The target was a DUF2093 domain-containing protein.

Target sequence: MNRFEGSGNREAKIRYLDGDFQIVLPGSHVTCATSGKLIPLDELRYWSVARQEPYADAEASFEGDKRAGILPNQRR

Starting nanobody, numbered sequentially along the chain: QVQLVEYGGGSVQAGGYLRLSCVASGSTFSIDVMGWYRQAPGKERELVASISSGGSTTYADSVKGRFTISRDNAKNTVYLQMNSLKPEDTAVYYCAAHSGYPGSTPYWGQGTQVTVSS

Modelled complex:
């Protein structure tokens, strides 16, 4: 099912992939893992595949790395 | 692969100033957001400032009015002008960057030490 807008005020369940995401359960939004902000699916651009976490913006993504213990200068 | 290298750290007396820079290299995508975090001994890493490719800025309350972030998109370089430095600003300062590619991870630099003595 591919309707993430117009599904009322339900939170979607998303499988996050590199470069794309898949809707597992339809909904209108997801919740940013670090800020708690609601993210409409048509505005969702930031996520971690490894942690399966969505983020509202780049700063929230930085915070996700911080909370996960990603140290500066770790390999890569 | 994006690599971030910080420059400009050092020691200054309180009330002094420093200018940090961070150069991003190796990206095949535009760098969407660049920024600075800092971590003092025994404290959590905290956001200092960030700037989008379009020039939108964010600052921590503790640095507003004293620090200015800017960037040169042609050089993929971000700058942090640090004025009116206080001993509380002593920390390792880390450059961070995020491309606009969906699902990409942030990049982090190795850090540069800033020490402000009274």
């Amino acid at each position: 099912m591919n309707r993430f807008e117009g599904s009322g005020n339900r939170e979607a369940k998303i499988r996050y992939l590199d470069g794309d995401f898949q809707i597992v359960l339809p909904g209108s939004h997801v919740t940013c893992a670090t800020s708690g902000k609601l993210i409409p699916l048509d505005e969702l651009r930031y996520w971690s595949v490894a942690r399966q976490e969505p983020y509202a913006d780049a700063e929230a993504s930085f915070e996700g790395d911080k909370r996960a213990g990603i140290l500066p200068n770790q390999r890569r | 692969q994006v690599q971030l290298v910080e420059y400009g750290g050092g020691s200054v007396q309180a009330g002094g100033y420093l200018r940090l820079s961070c150069v991003a290299s190796g990206s095949t995508f535009s760098i969407d957001v660049m920024g600075w975090y800092r971590q003092a001994p025994g404290k959590e890493r905290e956001l200092v400032a960030s700037i989008s490719s379009g020039g939108s800025t964010t600052y921590a309350d503790s640095v507003k009015g004293r620090f200015t972030i800017s960037r040169d998109n042609a050089k993929n370089t971000v700058y942090l002008q640090m004025n009116s430095l206080k001993p509380e600003d002593t920390a390792v300062y880390y450059c961070a960057a995020h491309s606009g590619y969906p699902g990409s991870t942030p990049y982090w630099g190795q850090g540069t030490q800033v020490t402000v003595s009274s």

All structures and binding effects described here were predicted by computation, and none was measured.

## Variant 1: position 102

Changing P to I at position 102, in the binder's CDR3, was predicted to weaken binding. The proline had rested against target G19 and W47, with a backbone hydrogen bond to G19. Isoleucine kept W47 and reached target R45 but lost G19, while the binder's own R45 stopped leaning on target K66. Proline's ring probably helped shape the loop, and the starting design remained the parent sequence.

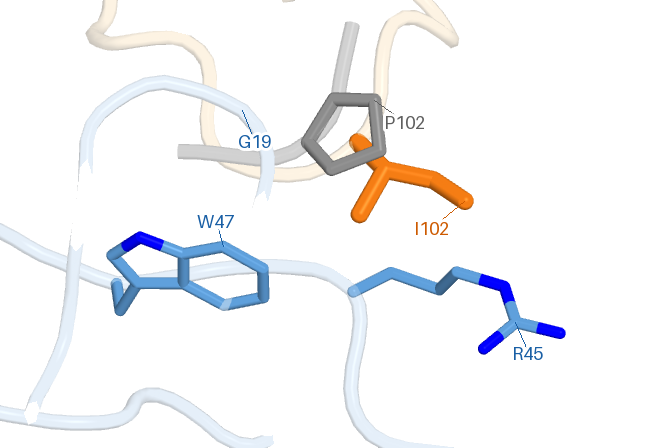
P to I at position 102, with the old side chain in gray, the new one in orange, and target G19, R45 and W47 in blue. Each close-up shows one of several predicted models, with close polar atoms joined by dashes; the discussion ignores those that don't recur across predictions.

## Variant 2: position 103

G to V at position 103, also in CDR3, was computed to be strongly unfavorable. Glycine had only grazed target R45, W47 and V49, and the variant could not be placed reliably on the target. A branched side chain may have lacked room or restricted the backbone.

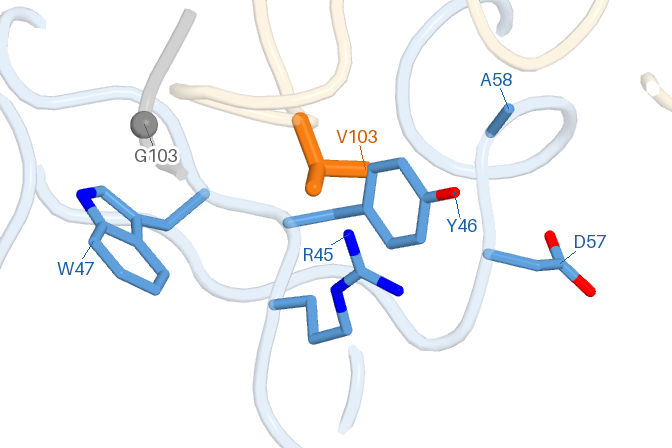
G to V at position 103, laid onto the parent's pose, with target R45, Y46, W47, D57 and A58.

## Variant 3: position 106

With P to V at position 106, the modelled interaction got much weaker. This CDR3 proline had lain against S61, F62 and D65 on a target helix. Valine gave no dependable binding arrangement, suggesting that a similarly sized nonpolar group could not replace the ring.

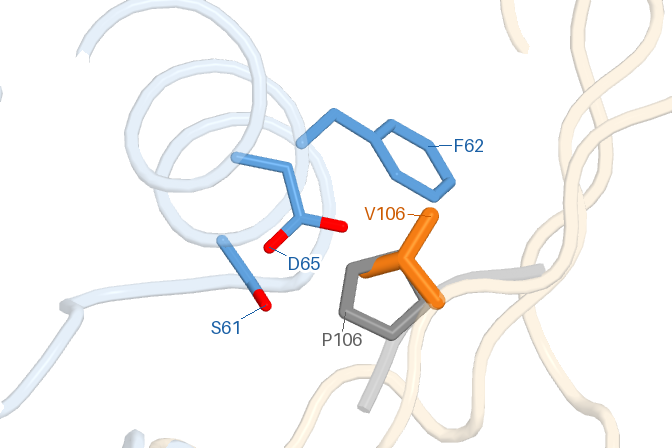
P to V at position 106, overlaid on the parent's pose, with target S61, F62 and D65.

## Variant 4: position 100

G to S at position 100 was predicted to improve binding. Neither residue made lasting contact with the target from this CDR3 position, but neighboring binder Y101 gained packing and a hydrogen bond with target D18. Serine, being less flexible than glycine, may have steadied the loop. This variant became the parent sequence.

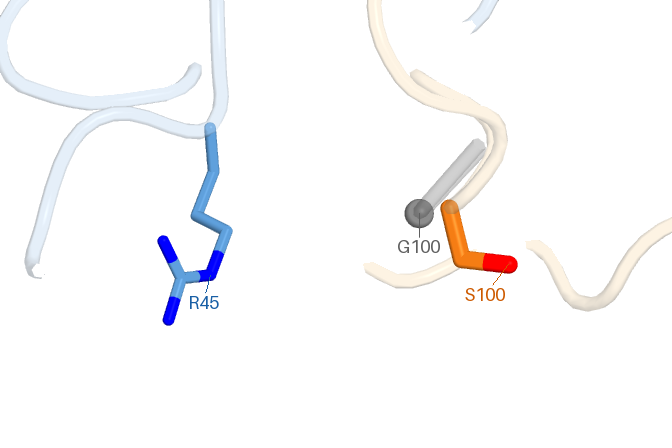
G to S at position 100, shown with target R45.

## Variant 5: position 102

The edit P to F at position 102 was predicted to impair binding severely. Phenylalanine retained the proline's contacts with target G19 and W47, including the backbone hydrogen bond, and added target R45. The contacts therefore did not explain the loss, although both replacements here were consistent with a need for proline's compact, constrained shape.

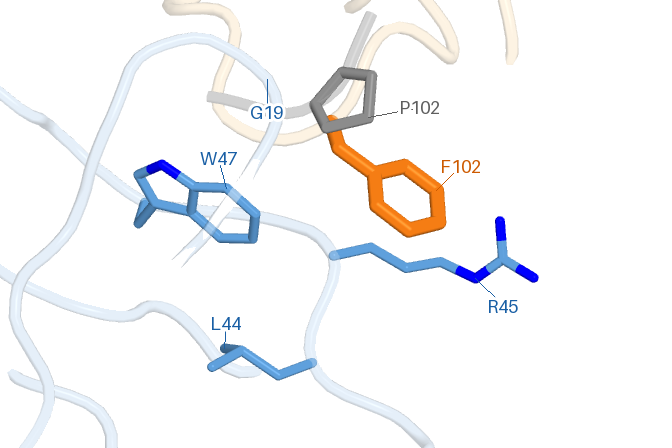
P to F at position 102, with target G19, L44, R45 and W47.

## Variant 6: position 106

For P to D at position 106, the computed effect was very unfavorable. Proline's fit against target S61, F62 and D65 gave way to an uncertain placement of the binder. A negative charge would suit neither F62 nor D65, but since valine also fared badly, losing the ring was the likelier shared cause.

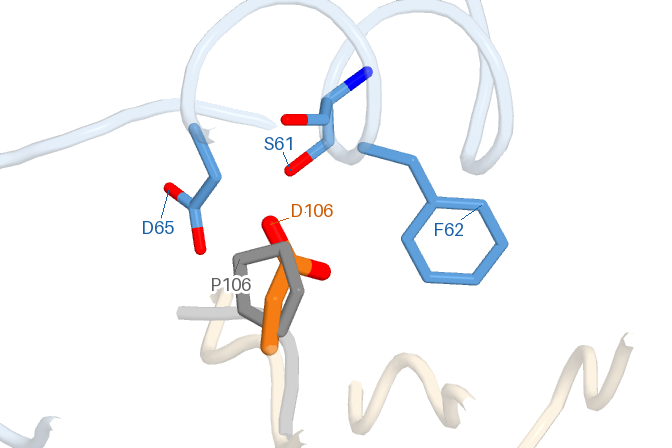
P to D at position 106, superimposed on the parent's pose, with target S61, F62 and D65.

## Variant 7: position 32

In CDR1, D to Y at position 32 was predicted to weaken binding greatly. The aspartate had formed a hydrogen bond with target Y46, whereas the variant had no well-defined binding mode. Tyrosine's much longer side chain probably could not reproduce that short polar link.

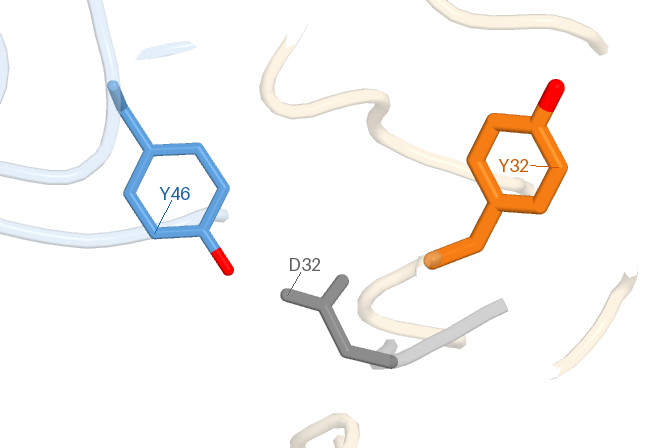
D to Y at position 32, shown with target Y46.

## Variant 8: position 107

The edit Y to Q at position 107 made the modelled interaction weaker. Neither side chain at this CDR3 position touched the target consistently, so the contacts offered no explanation. The aromatic ring may have supported the binder's own structure.

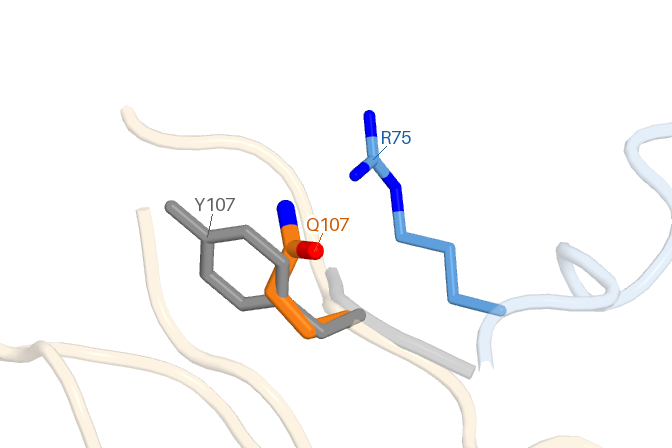
Y to Q at position 107, shown with target R75.

## Variant 9: position 101

Changing Y to P at position 101, in CDR3, was computed to be highly unfavorable. Tyrosine had touched target D18 and G19, hydrogen bonding to D18; proline instead met target R45 and Y46. Binder R45 gained contact with target L71, but binder P102 lost its backbone bond to target G19, and binder S50 its packing with target E59. The edit appeared to have redirected the loop.

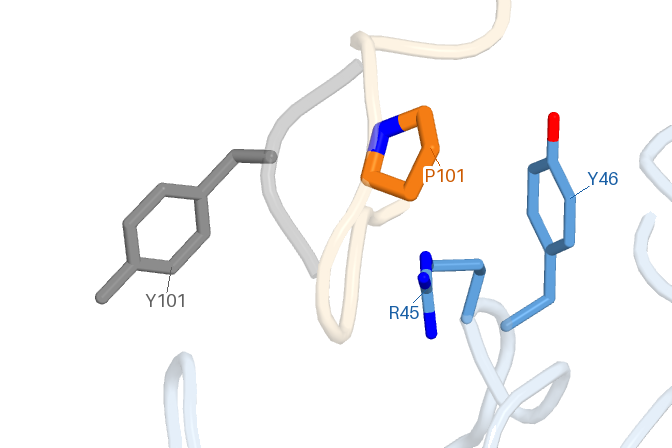
Y to P at position 101, with the old binder laid onto the new pose beside target R45 and Y46.

## Variant 10: position 98

H to Y at position 98 was predicted to impair binding sharply. This CDR3 histidine had nestled among target Y46, A58 and F62 while hydrogen bonding to target S61. With tyrosine, the complex could not be modelled with confidence. The larger ring probably could not both fit that space and reach S61.

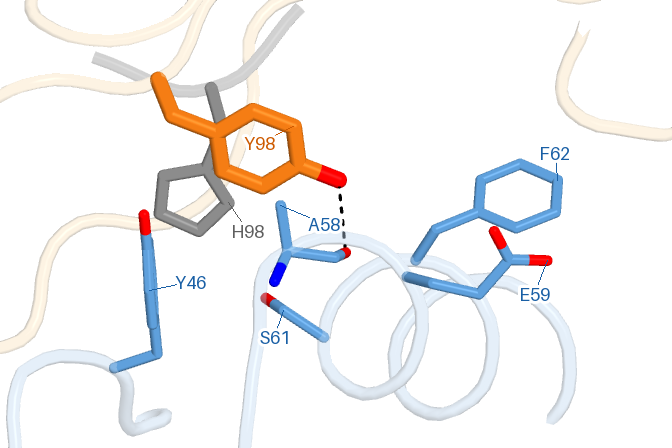
H to Y at position 98, with target Y46, A58, E59, S61 and F62.

## Variant 11: position 105

With T to E at position 105, the modelled interaction stayed about the same. Neither residue at this CDR3 position engaged the target steadily. Binder Y101 lost its hydrogen bond to target D18, which hinted that this bond was dispensable. The edit was not carried forward.

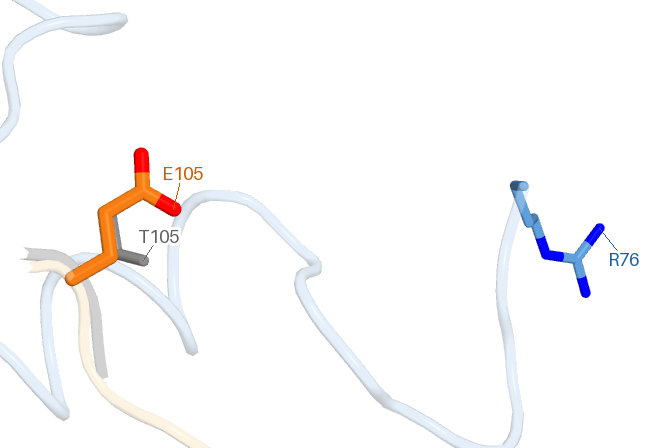
T to E at position 105, shown with target R76.

## Variant 12: position 32

D to W at position 32 left the modelled interaction far weaker. As with tyrosine, no trustworthy arrangement replaced the one in which aspartate bonded to target Y46. Together, these variants suggested that a bulky aromatic was a poor substitute for the small hydrogen bond acceptor.

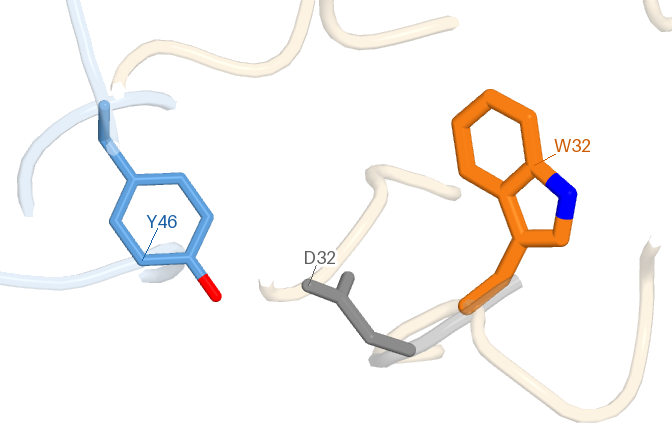
D to W at position 32, laid onto the parent's pose, with target Y46.

## Variant 13: position 50

In CDR2, S to K at position 50 was computed to be unfavorable. Serine had touched target E59 and hydrogen bonded to it. Lysine formed a salt bridge there instead, while binder W108 lost its packing against target D65. The charge pairing may not have repaid the cost of confining a long, well-hydrated side chain.

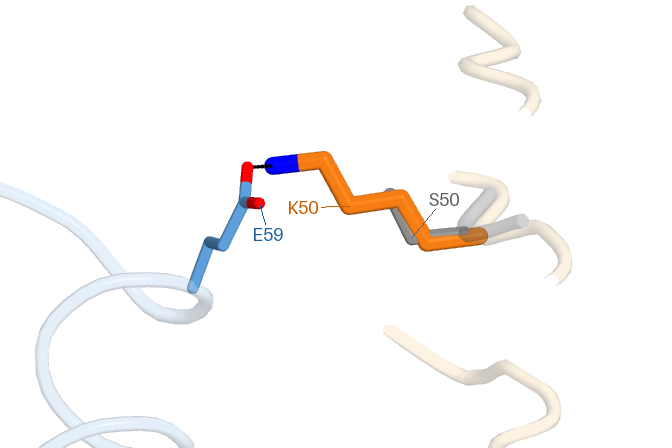
S to K at position 50, shown with target E59.

## Variant 14: position 104

S to M at position 104 was predicted to weaken binding. Both residues merely brushed target W47 from CDR3, but binder Y101 lost its packing as well as its hydrogen bond with target D18. The longer side chain may have disturbed the loop without finding a useful surface of its own.

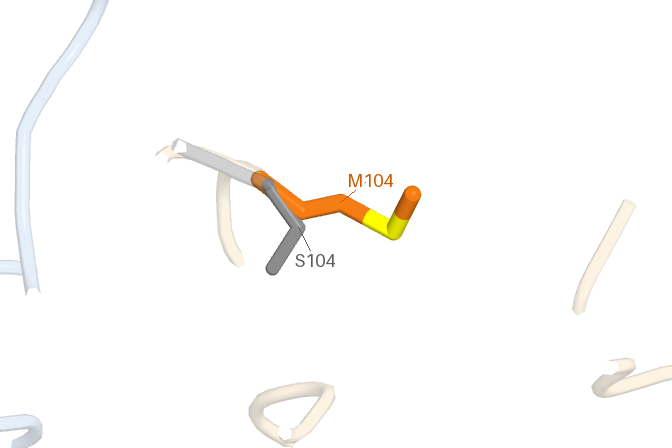
S to M at position 104, with no target residue near enough to be drawn.

## Variant 15: position 50

The edit S to L at position 50 was predicted to strengthen binding. Leucine gave up serine's hydrogen bond to target E59 but stayed against that residue and reached target F62. Binder Y101 also lost its hydrogen bond to target D18. Nonpolar contact with F62, which neither serine nor lysine had made, probably outweighed these losses. The parent sequence now carried L50 alongside S100.

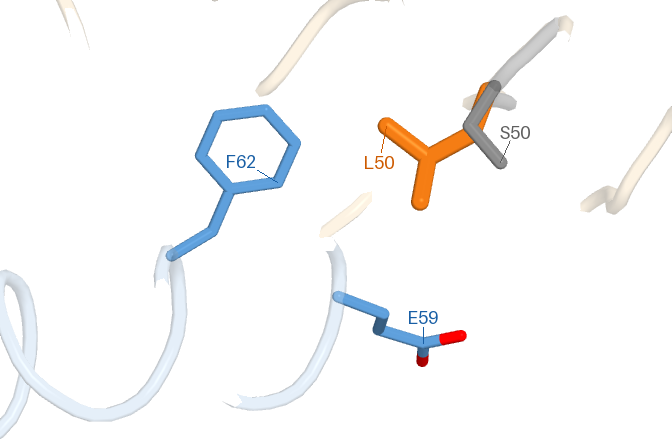
S to L at position 50, with target E59 and F62.

## Variant 16: position 105

When the edit was T to A at position 105, the modelled interaction got stronger. Like threonine and glutamate, alanine had no persistent target contact, so the contacts left the gain unexplained. Its small size may have suited the loop's conformation. A105 joined the parent sequence.

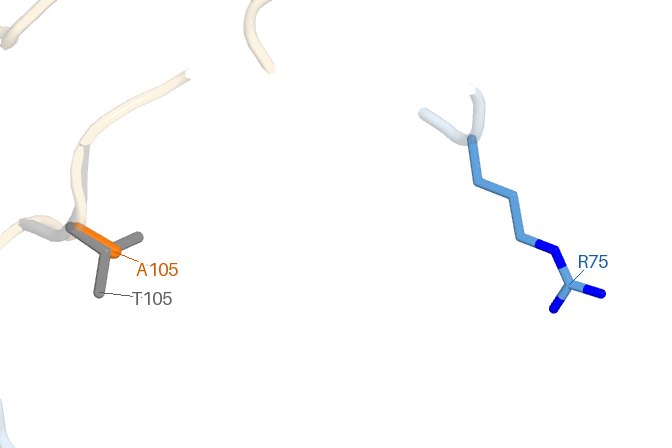
T to A at position 105, shown with target R75.

## Variant 17: position 103

G to N at position 103 was predicted to impair binding substantially. By now, the glycine formed a backbone hydrogen bond with target R45. Asparagine kept it, touched target D18 and W47, and hydrogen bonded to D18, but binder P102 lost its backbone bond to target G19. Taken with the valine result, this suggested that the loop had little tolerance for a side chain here. The parent sequence was retained.

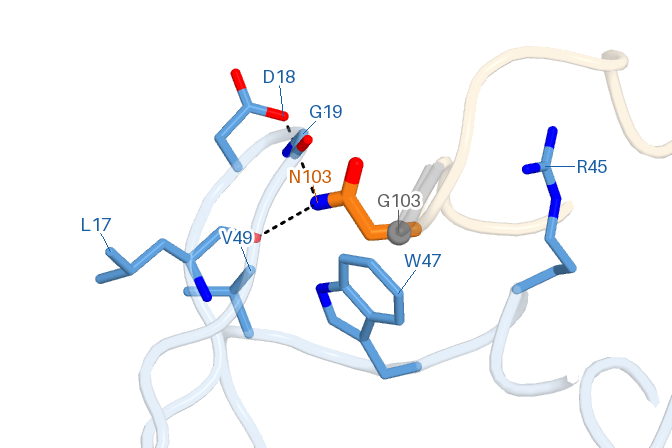
G to N at position 103, with target L17, D18, G19, R45, W47 and V49.

## What the predictions favored

The best design combined S to L at position 50, G to S at position 100 and T to A at position 105. It was predicted to bind far more strongly than the starting nanobody, with a confidently modelled interface.

Final sequence: QVQLVEYGGGSVQAGGYLRLSCVASGSTFSIDVMGWYRQAPGKERELVALISSGGSTTYADSVKGRFTISRDNAKNTVYLQMNSLKPEDTAVYYCAAHSSYPGSAPYWGQGTQVTVSS

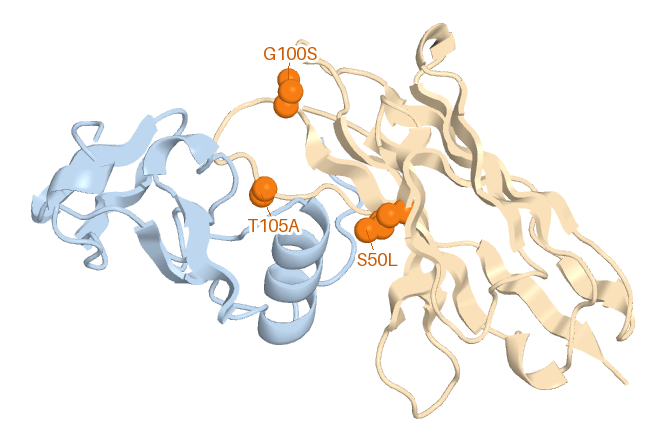
The whole final complex, with the target in pale blue, the binder in pale orange and the side chains that differ from the start as orange spheres.

The predictions favored nonpolar and aromatic cover around target F62, supplied by binder V33, Y37, L50, A96, H98, P106 and W108. Hydrogen bonds bordered this patch: binder D32 to target Y46, H98 to target S61, Y37 to target E63 and W108 to target D65. Binder R45 engaged target K66 and the backbone of I70. Of these binder positions, only 32, 50, 98 and 106 were varied, and they favored a short acidic residue, leucine, histidine and proline, respectively.

Against the target's loops, the predictions favored preserving the shape of CDR3: binder Y101 beside target D18 and G19, P102 against target G19 and W47, and G103 bonded to the backbone of target R45. Away from direct contact, small residues suited positions 100 and 105, and tyrosine was preferable to glutamine at 107.

The changes to avoid were bulky aromatics at 32 and 98, proline at 101, replacement of P102, G103 or P106, and methionine at 104. Lysine at 50 was also disfavored despite its salt bridge, a reminder that an added contact did not by itself mean stronger predicted binding.